A site made largely of leucine, isoleucine and valine poses a particular chemical problem: hydrocarbon side chains offer no hydrogen bonds to guide a partner into place. The site considered here, on a DUF126 domain-containing protein from Alphaproteobacteria, is such a surface, mostly helical, with some polar and charged residues alongside. The binder is a 76-residue helical miniprotein.

Target sequence: MIRARILHGGAAQGEVLALDAPLSFWGAFDPRTGEIIDIHHPQKGVRIAGTILMMRETRGSGTAPGGMAEAIRLGTAPAAIILTKPDINLTIGALVAEVLYGKTCPVLSLDEESYAGLAVEQALAVHADGTITPLPRAVPG

Starting binder: MDEEERKEEEERLKKKLIEALKRIVKILKDYNRGEPEEVANFISEFFEHVLRRGGIEFDEEFMKELYEAMMEALSE

Predicted complex (target, then binder):
Amino acid sequence: MIRARILHGGAAQGEVLALDAPLSFWGAFDPRTGEIIDIHHPQKGVRIAGTILMMRETRGSGTAPGGMAEAIRLGTAPAAIILTKPDINLTIGALVAEVLYGKTCPVLSLDEESYAGLAVEQALAVHADGTITPLPRAVPG
Amino acid sequence: MDEEERKEEEERLKKKLIEALKRIVKILKDYNRGEPEEVANFISEFFEHVLRRGGIEFDEEFMKELYEAMMEALSE
Repeated sequence: MIRARILHGGAAQGEVLALDAPLSFWGAFDPRTGEIIDIHHPQKGVRIAGTILMMRETRGSGTAPGGMAEAIRLGTAPAAIILTKPDINLTIGALVAEVLYGKTCPVLSLDEESYAGLAVEQALAVHADGTITPLPRAVPG
Repeated sequence: MDEEERKEEEERLKKKLIEALKRIVKILKDYNRGEPEEVANFISEFFEHVLRRGGIEFDEEFMKELYEAMMEALSE
């Protein structure tokens, strides 16, 4: 059983989107569409909304909590975020969104072994106690 | 929405913002960013963000409450 460190709590589930490069929520992502818009990101054009977003870290120290909170407010944020390197800006962004808008986006961190094992899954459930379990593939909408 | 309902929602939001501020200060301290000037700058940016997104105005008395909550959290 894999138990994550809870940076911001909650429950969520969705299909895994494992990023090949860090994503900055300040300028690399469009909160109105939920798309990665940074022309230098290998997954430009991919929608992150509703996914279990996996990335080991964010890009630099420039990620502002506001970008994260805005995406959550608009419904274009991931369903949850799983990292290996804890990030204060994503954590605070999720906190602010829950306080102000009543919307939850768990932010968690895992050791590298656990991260790598889950990143190959098709879908995950994040539980409120910080456990993460594989799910069967979601039916395509 | 009548004036009494707006006042009740404003007070509920104010209480939520005080709680969020205390939790933010604790998070900042856990990341070794608990210097008073750094915390004040972060909190100022947070409130600018909240006001811009929500169109919310807070009176001087509430801003004093926020400042006091910040200072209390820093002293812990």

The binder's first helix lies along target Pro86, Ile88, Ile92, Leu95, Val99 and Leu100, while its second meets target Pro65, Gly66, Glu70, Ile92 and Val96. Each design makes one mutation in the parent, the best design so far. All structures and changes in binding are a computer model's judgments of predicted interfaces, and none is measured.

Tyr31Gln ranks worse than the parent. The tyrosine, on the binder's first helix, rests against target Pro86 and Ile88, whereas the glutamine design cannot be placed on the target with confidence. A flexible amide is probably a poor substitute for a broad ring against these nonpolar residues.

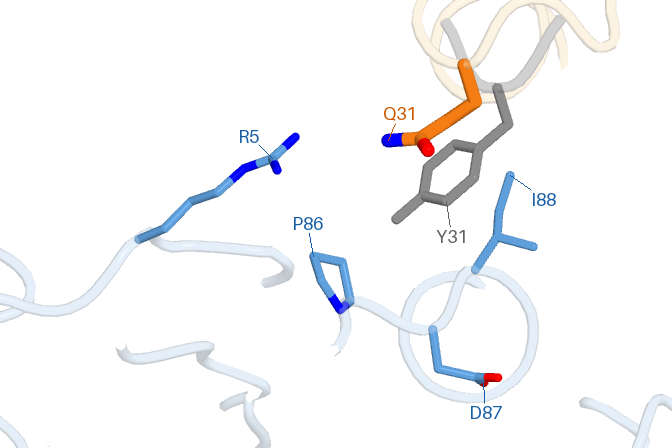
Tyr31Gln near target Pro86, Asp87 and Ile88, with the old side chain gray, the new one orange and target residues blue. In every panel, a dashed line is a polar contact in that particular model; some don't hold up in repeat predictions, and the text doesn't count them.

With Ile24Phe, predicted binding is weaker. Ile24 packs against target Ile92 from the middle of the first helix, and the mutation leaves no reliable docked structure. Since both side chains are hydrophobic, the likely difficulty is shape.

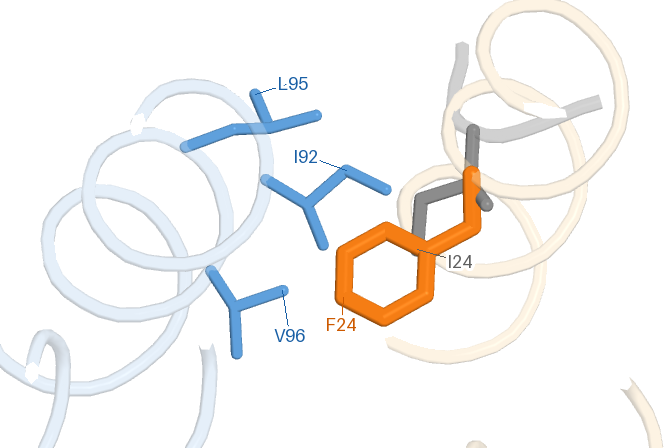
Ile24Phe with target Ile92, Leu95 and Val96.

Leu17Tyr ranks about level with the parent, which is retained. Leucine and tyrosine both lie against target Leu100, so this first-helix position seems to have room for a ring but to gain nothing from it.

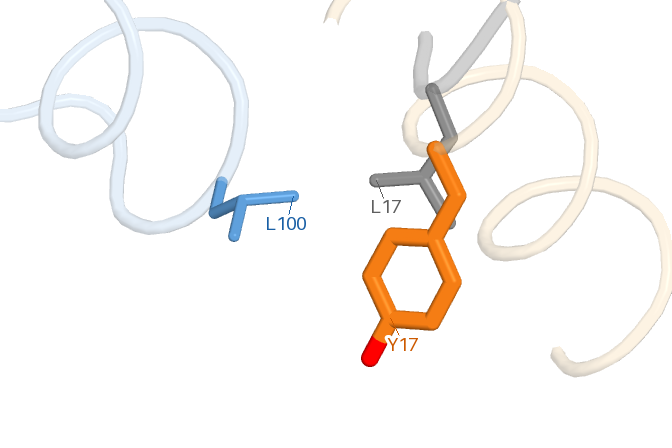
Leu17Tyr beside target Leu100.

Leu13Ala makes the design less likely to bind, by the model. Leu13, a turn earlier in the helix, only grazes target Leu100, yet with alanine the binder's placement becomes uncertain. So light a contact hardly explains the result; the leucine may also support the binder's own fold.

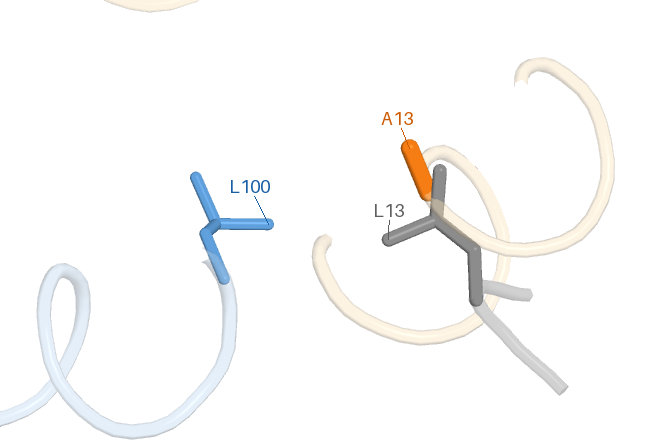
Leu13Ala and target Leu100.

The modelled interaction gets weaker with Ala20Gln. The methyl group of Ala20 meets target Val99, and the glutamine design has no well-defined position on the target. Where helices approach closely, a longer side chain may have nowhere to go.

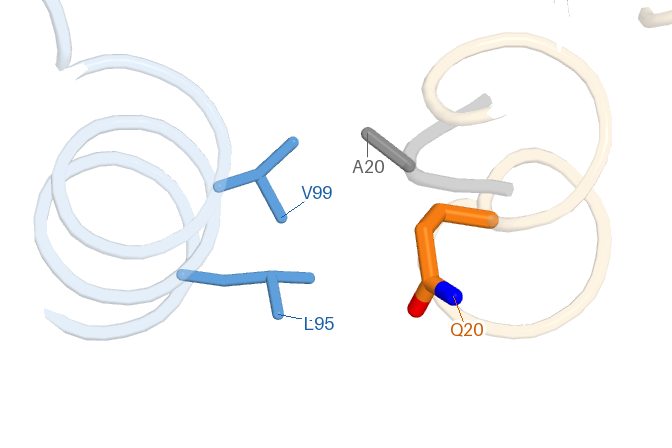
Ala20Gln with target Leu95 and Val99.

Arg53Lys, on the second helix, leaves predicted binding essentially unchanged and is not adopted. Lysine preserves arginine's salt bridge to target Glu70 and packs against that residue too. It also brings its positive charge near target Arg73, which may offset any benefit.

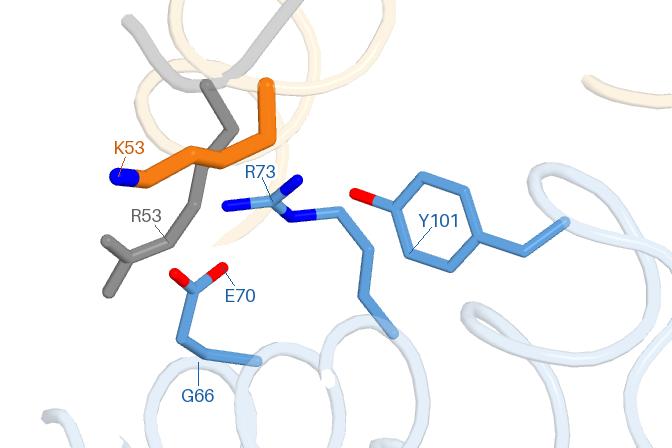
Arg53Lys among target Gly66, Glu70, Arg73 and Tyr101.

Arg23Trp ranks lower. Arg23, in the first helix, packs on target Leu95, as the hydrocarbon stretch of an arginine allows. With tryptophan the model settles on no convincing complex, perhaps because a wide, rigid ring cannot follow the path of a slender chain.

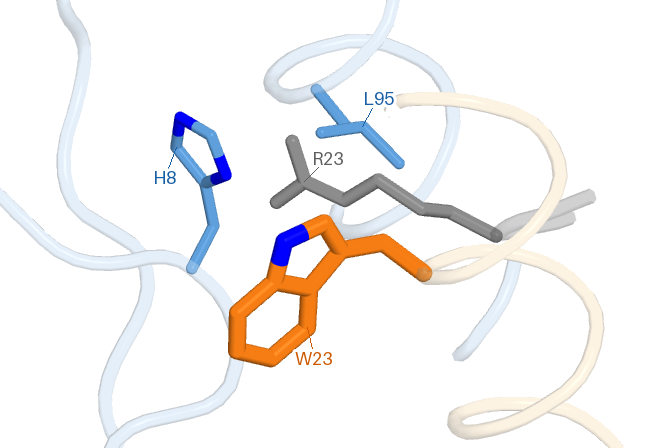
Arg23Trp near target His8 and Leu95.

Predicted binding also weakens with Leu28Arg. The first-helix leucine touches target Ile88, but no trustworthy arrangement emerges for arginine. A charged group is costly to strip of water, and this hydrophobic contact presumably offers little in return.

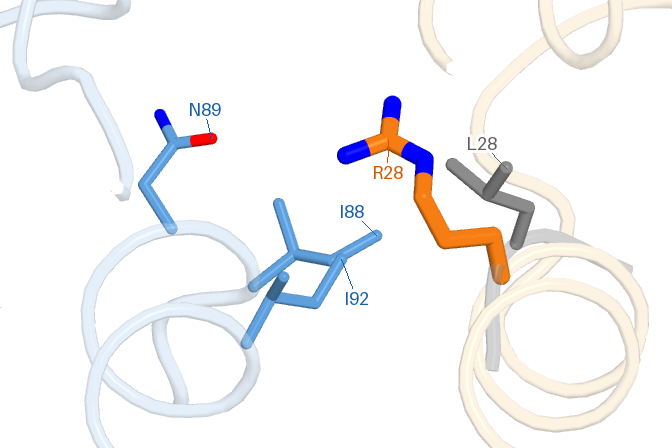
Leu28Arg, with the variant laid onto the parent's pose, near target Ile88, Asn89 and Ile92.

Tyr31Ile ranks worse. The ring's packing on target Pro86 and Ile88 again gives way to an uncertain complex. Polar glutamine and nonpolar isoleucine both fall short, which suggests that tyrosine's reach or flat face matters beyond simple hydrophobicity.

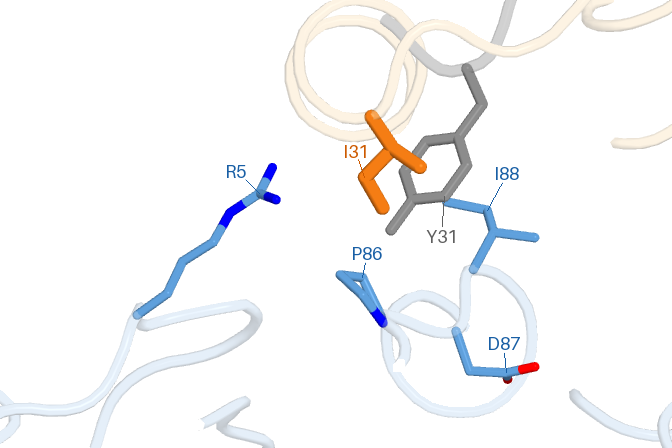
Tyr31Ile near target Pro86, Asp87 and Ile88.

Arg53Asn makes no appreciable difference to the ranking, so the parent stays. The salt bridge to target Glu70 becomes a hydrogen bond, and the asparagine packs against target Arg73. Elsewhere, binder Phe42 picks up target Asn89 and binder His49 picks up target Glu70. A positive charge at position 53 appears dispensable.

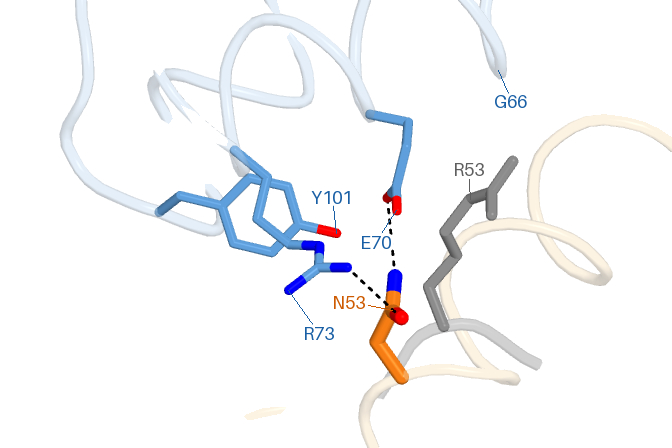
Arg53Asn among target Gly66, Glu70, Arg73 and Tyr101.

The Ile27His design is less likely to bind, by the model. From the first helix, Ile27 spans target Ile88 and Ile92; with histidine, the docking is in doubt. A flat, polar imidazole probably matches these branched hydrocarbons poorly.

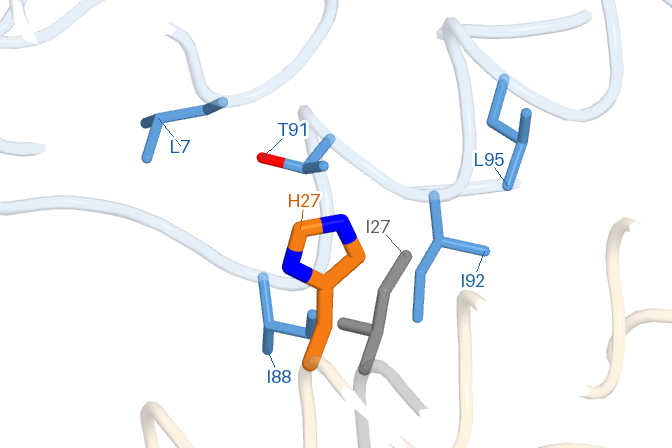
Ile27His with target Ile88, Thr91, Ile92 and Leu95.

For Arg53Tyr, the modelled interaction is about as strong as the parent's, and the mutation is set aside. Tyrosine replaces the salt bridge with a hydrogen bond to target Glu70 and packs on target Arg73 and Tyr101, while binder Phe42 gains target Ile88 and Asn89. A broader set of contacts need not raise the rank.

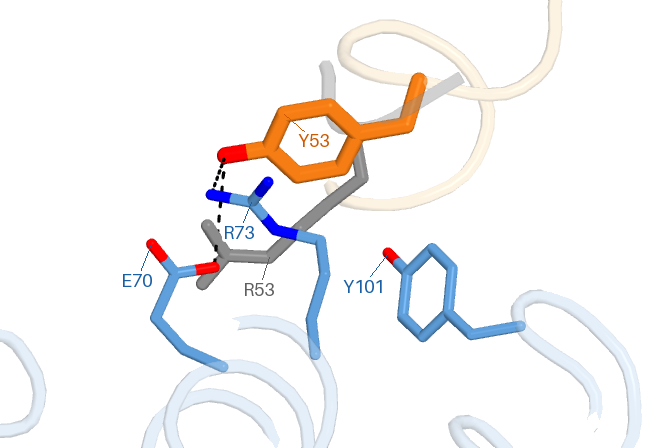
Arg53Tyr, with the old binder laid onto the new pose, near target Glu70, Arg73 and Tyr101.

Arg23Met ranks much the same as the parent and does not replace it. Methionine keeps the contact with target Leu95 and extends to target Val99, and binder Ile24 now reaches target Val96. Taken with the tryptophan result, this suggests that position 23 suits a flexible, unbranched chain, charged or not.

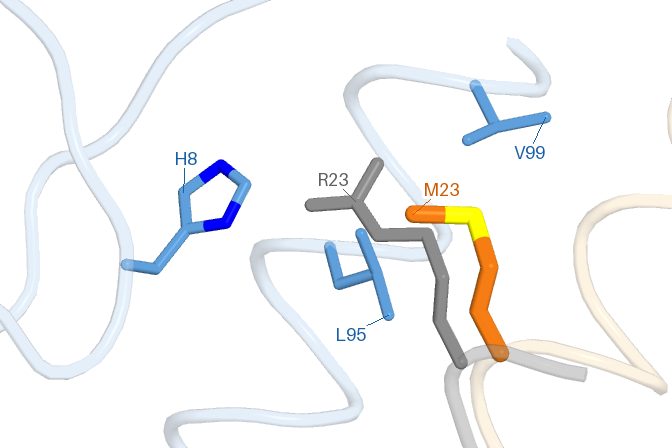
Arg23Met near target His8, Leu95 and Val99.

Ile24Leu gives weaker predicted binding. Leucine merely moves isoleucine's branch one carbon outward, yet the parent's fit against target Ile92 is replaced by a complex the model is unsure of. As with phenylalanine, the inference is that this position depends on precise shape.

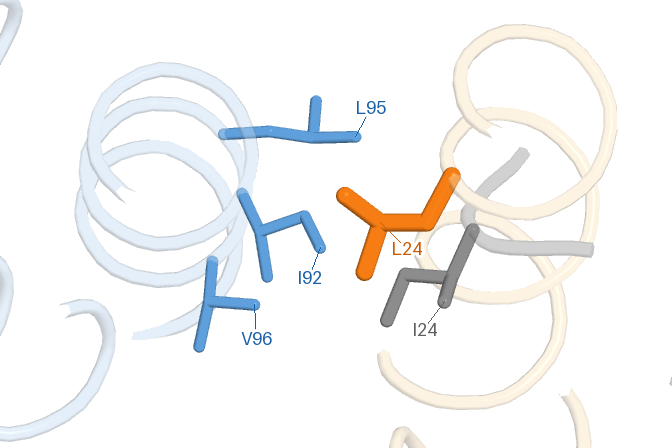
Ile24Leu with target Ile92, Leu95 and Val96.

Ala20Trp ranks lower. Alanine sits against target Val99, whereas the tryptophan design finds no dependable seat. A polar replacement and an aromatic one have both ranked below alanine, pointing to a shortage of space.

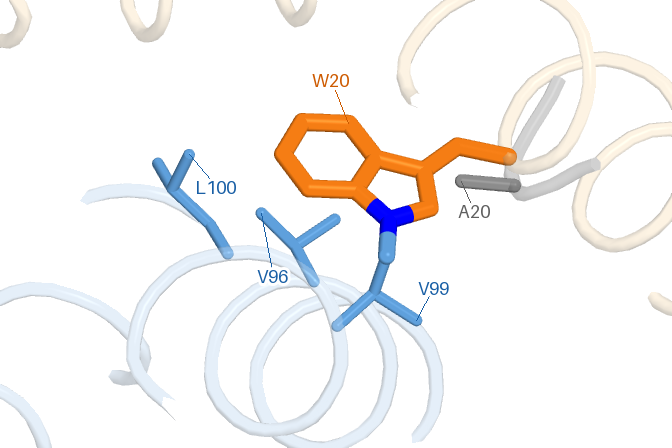
Ala20Trp near target Val96, Val99 and Leu100.

With Gly54Asn, predicted binding is far stronger, and this design becomes the parent. Gly54, on the second helix, has no side chain and no consistent contact with the target. Asparagine hydrogen-bonds to target Tyr101, and packing appears elsewhere: binder Lys16 on target Leu100, binder Ile24 on target Val96, and binder Phe46 on target Gly66. An amide is a natural partner for a tyrosine hydroxyl, and the new bond may anchor the second helix and help both helices settle.

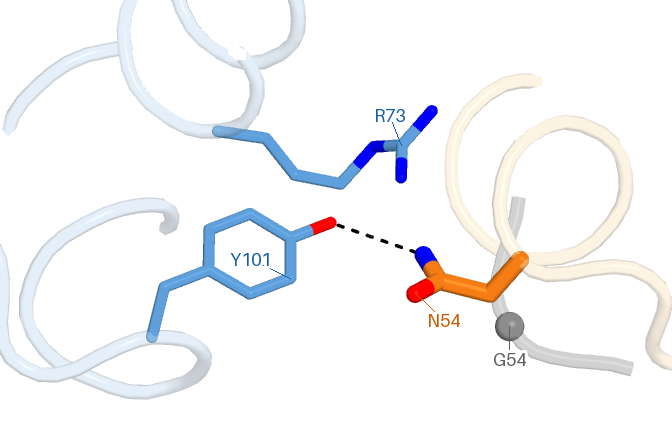
Gly54Asn with target Arg73 and Tyr101.

Met63Glu ranks far worse than this new parent. Position 63 is on the third helix, and neither residue makes a lasting contact with the target. Even so, binder His49 loses target Trp26 and Gly66, and binder Asn54 loses its hydrogen bond to target Tyr101. The effect looks indirect: a charge in place of methionine may disturb the packing that holds the second helix in position.

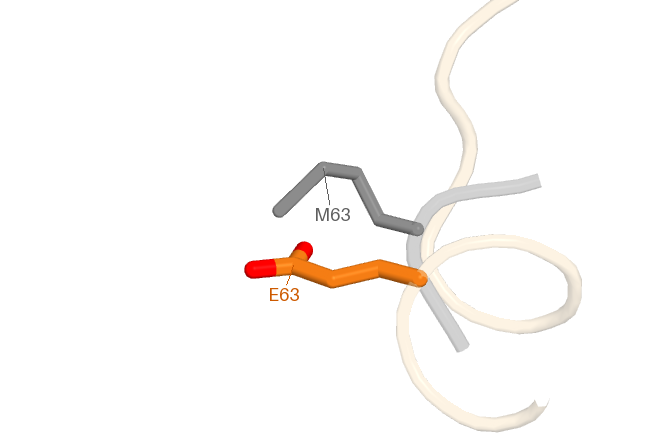
Met63Glu, with no target residue close enough to be drawn.

The modelled interaction gets much weaker with Ile27Leu. Isoleucine touches both target Ile88 and Ile92, but leucine keeps only Ile88. Binder Leu28 also loses target Ile92, binder Leu13 loses target Leu100, and binder His49 loses target Gly66. Together with the histidine result, this implies that isoleucine's particular shape helps seat the whole binder.

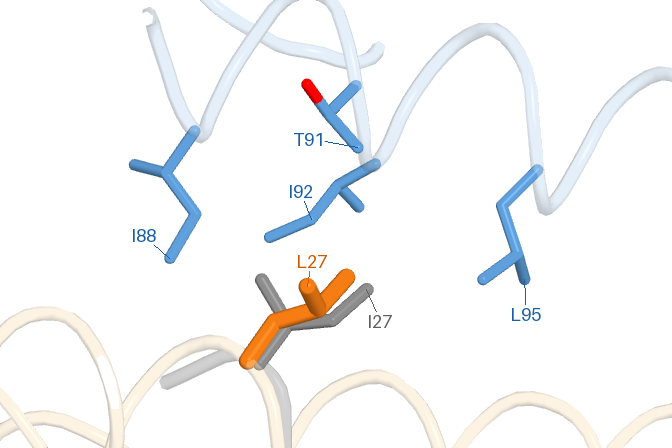
Ile27Leu with target Ile88, Thr91, Ile92 and Leu95.

Arg53Asn, now made alongside Asn54, ranks better and is carried forward. In this parent, Arg53 packs on target Glu70 and has a backbone hydrogen bond with target Arg73, without the earlier salt bridge. Asparagine makes the same contacts, so they do not explain the gain. The same mutation was neutral beside Gly54, which shows that its predicted value depends on the surrounding sequence.

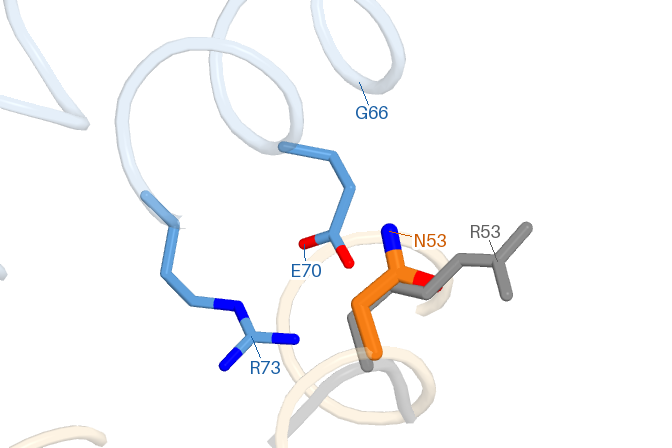
Arg53Asn near target Gly66, Glu70 and Arg73.

The best design overall combines Gly54Asn and Arg53Asn. It ranks far above the starting binder, and its interface is predicted with confidence.

Final binder: MDEEERKEEEERLKKKLIEALKRIVKILKDYNRGEPEEVANFISEFFEHVLRNNGIEFDEEFMKELYEAMMEALSE

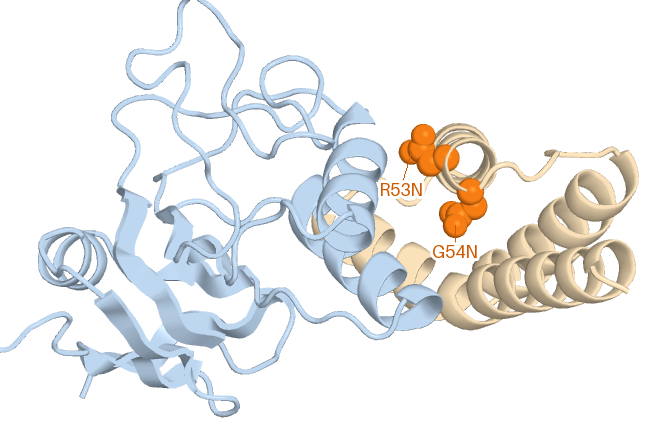
The whole final complex, with the target pale blue, the binder pale orange and the side chains that differ from the start as orange spheres.

For this target, the predictions favor a closely fitted hydrophobic first helix. Binder Ile24 and Ile27 cover target Ile88, Ile92 and Val96 between them, and even leucine is a poorer choice at either position. The binder also does best with a small residue at 20 against target Val99, leucine at 28 against target Ile88 and Ile92, and tyrosine at 31 over target Pro86 and Ile88. Facing target Leu100, position 13 prefers leucine to alanine, while 17 accepts leucine or tyrosine. Position 23 takes a slender arginine or methionine across target Leu95.

On the second helix, binder Phe42, Phe46 and His49 cover the patch formed by target Pro65, Gly66, Ile92 and Val96, although no mutation tests them. The predicted gains come at the polar edge, from asparagine at 54 hydrogen-bonding to target Tyr101 and, once that is present, asparagine at 53 beside target Glu70 and Arg73. The model disfavors added bulk at binder positions 20, 23 and 24, polar or charged replacements at 27, 28 and 31, and glutamate in place of Met63, even though that residue lies away from the interface.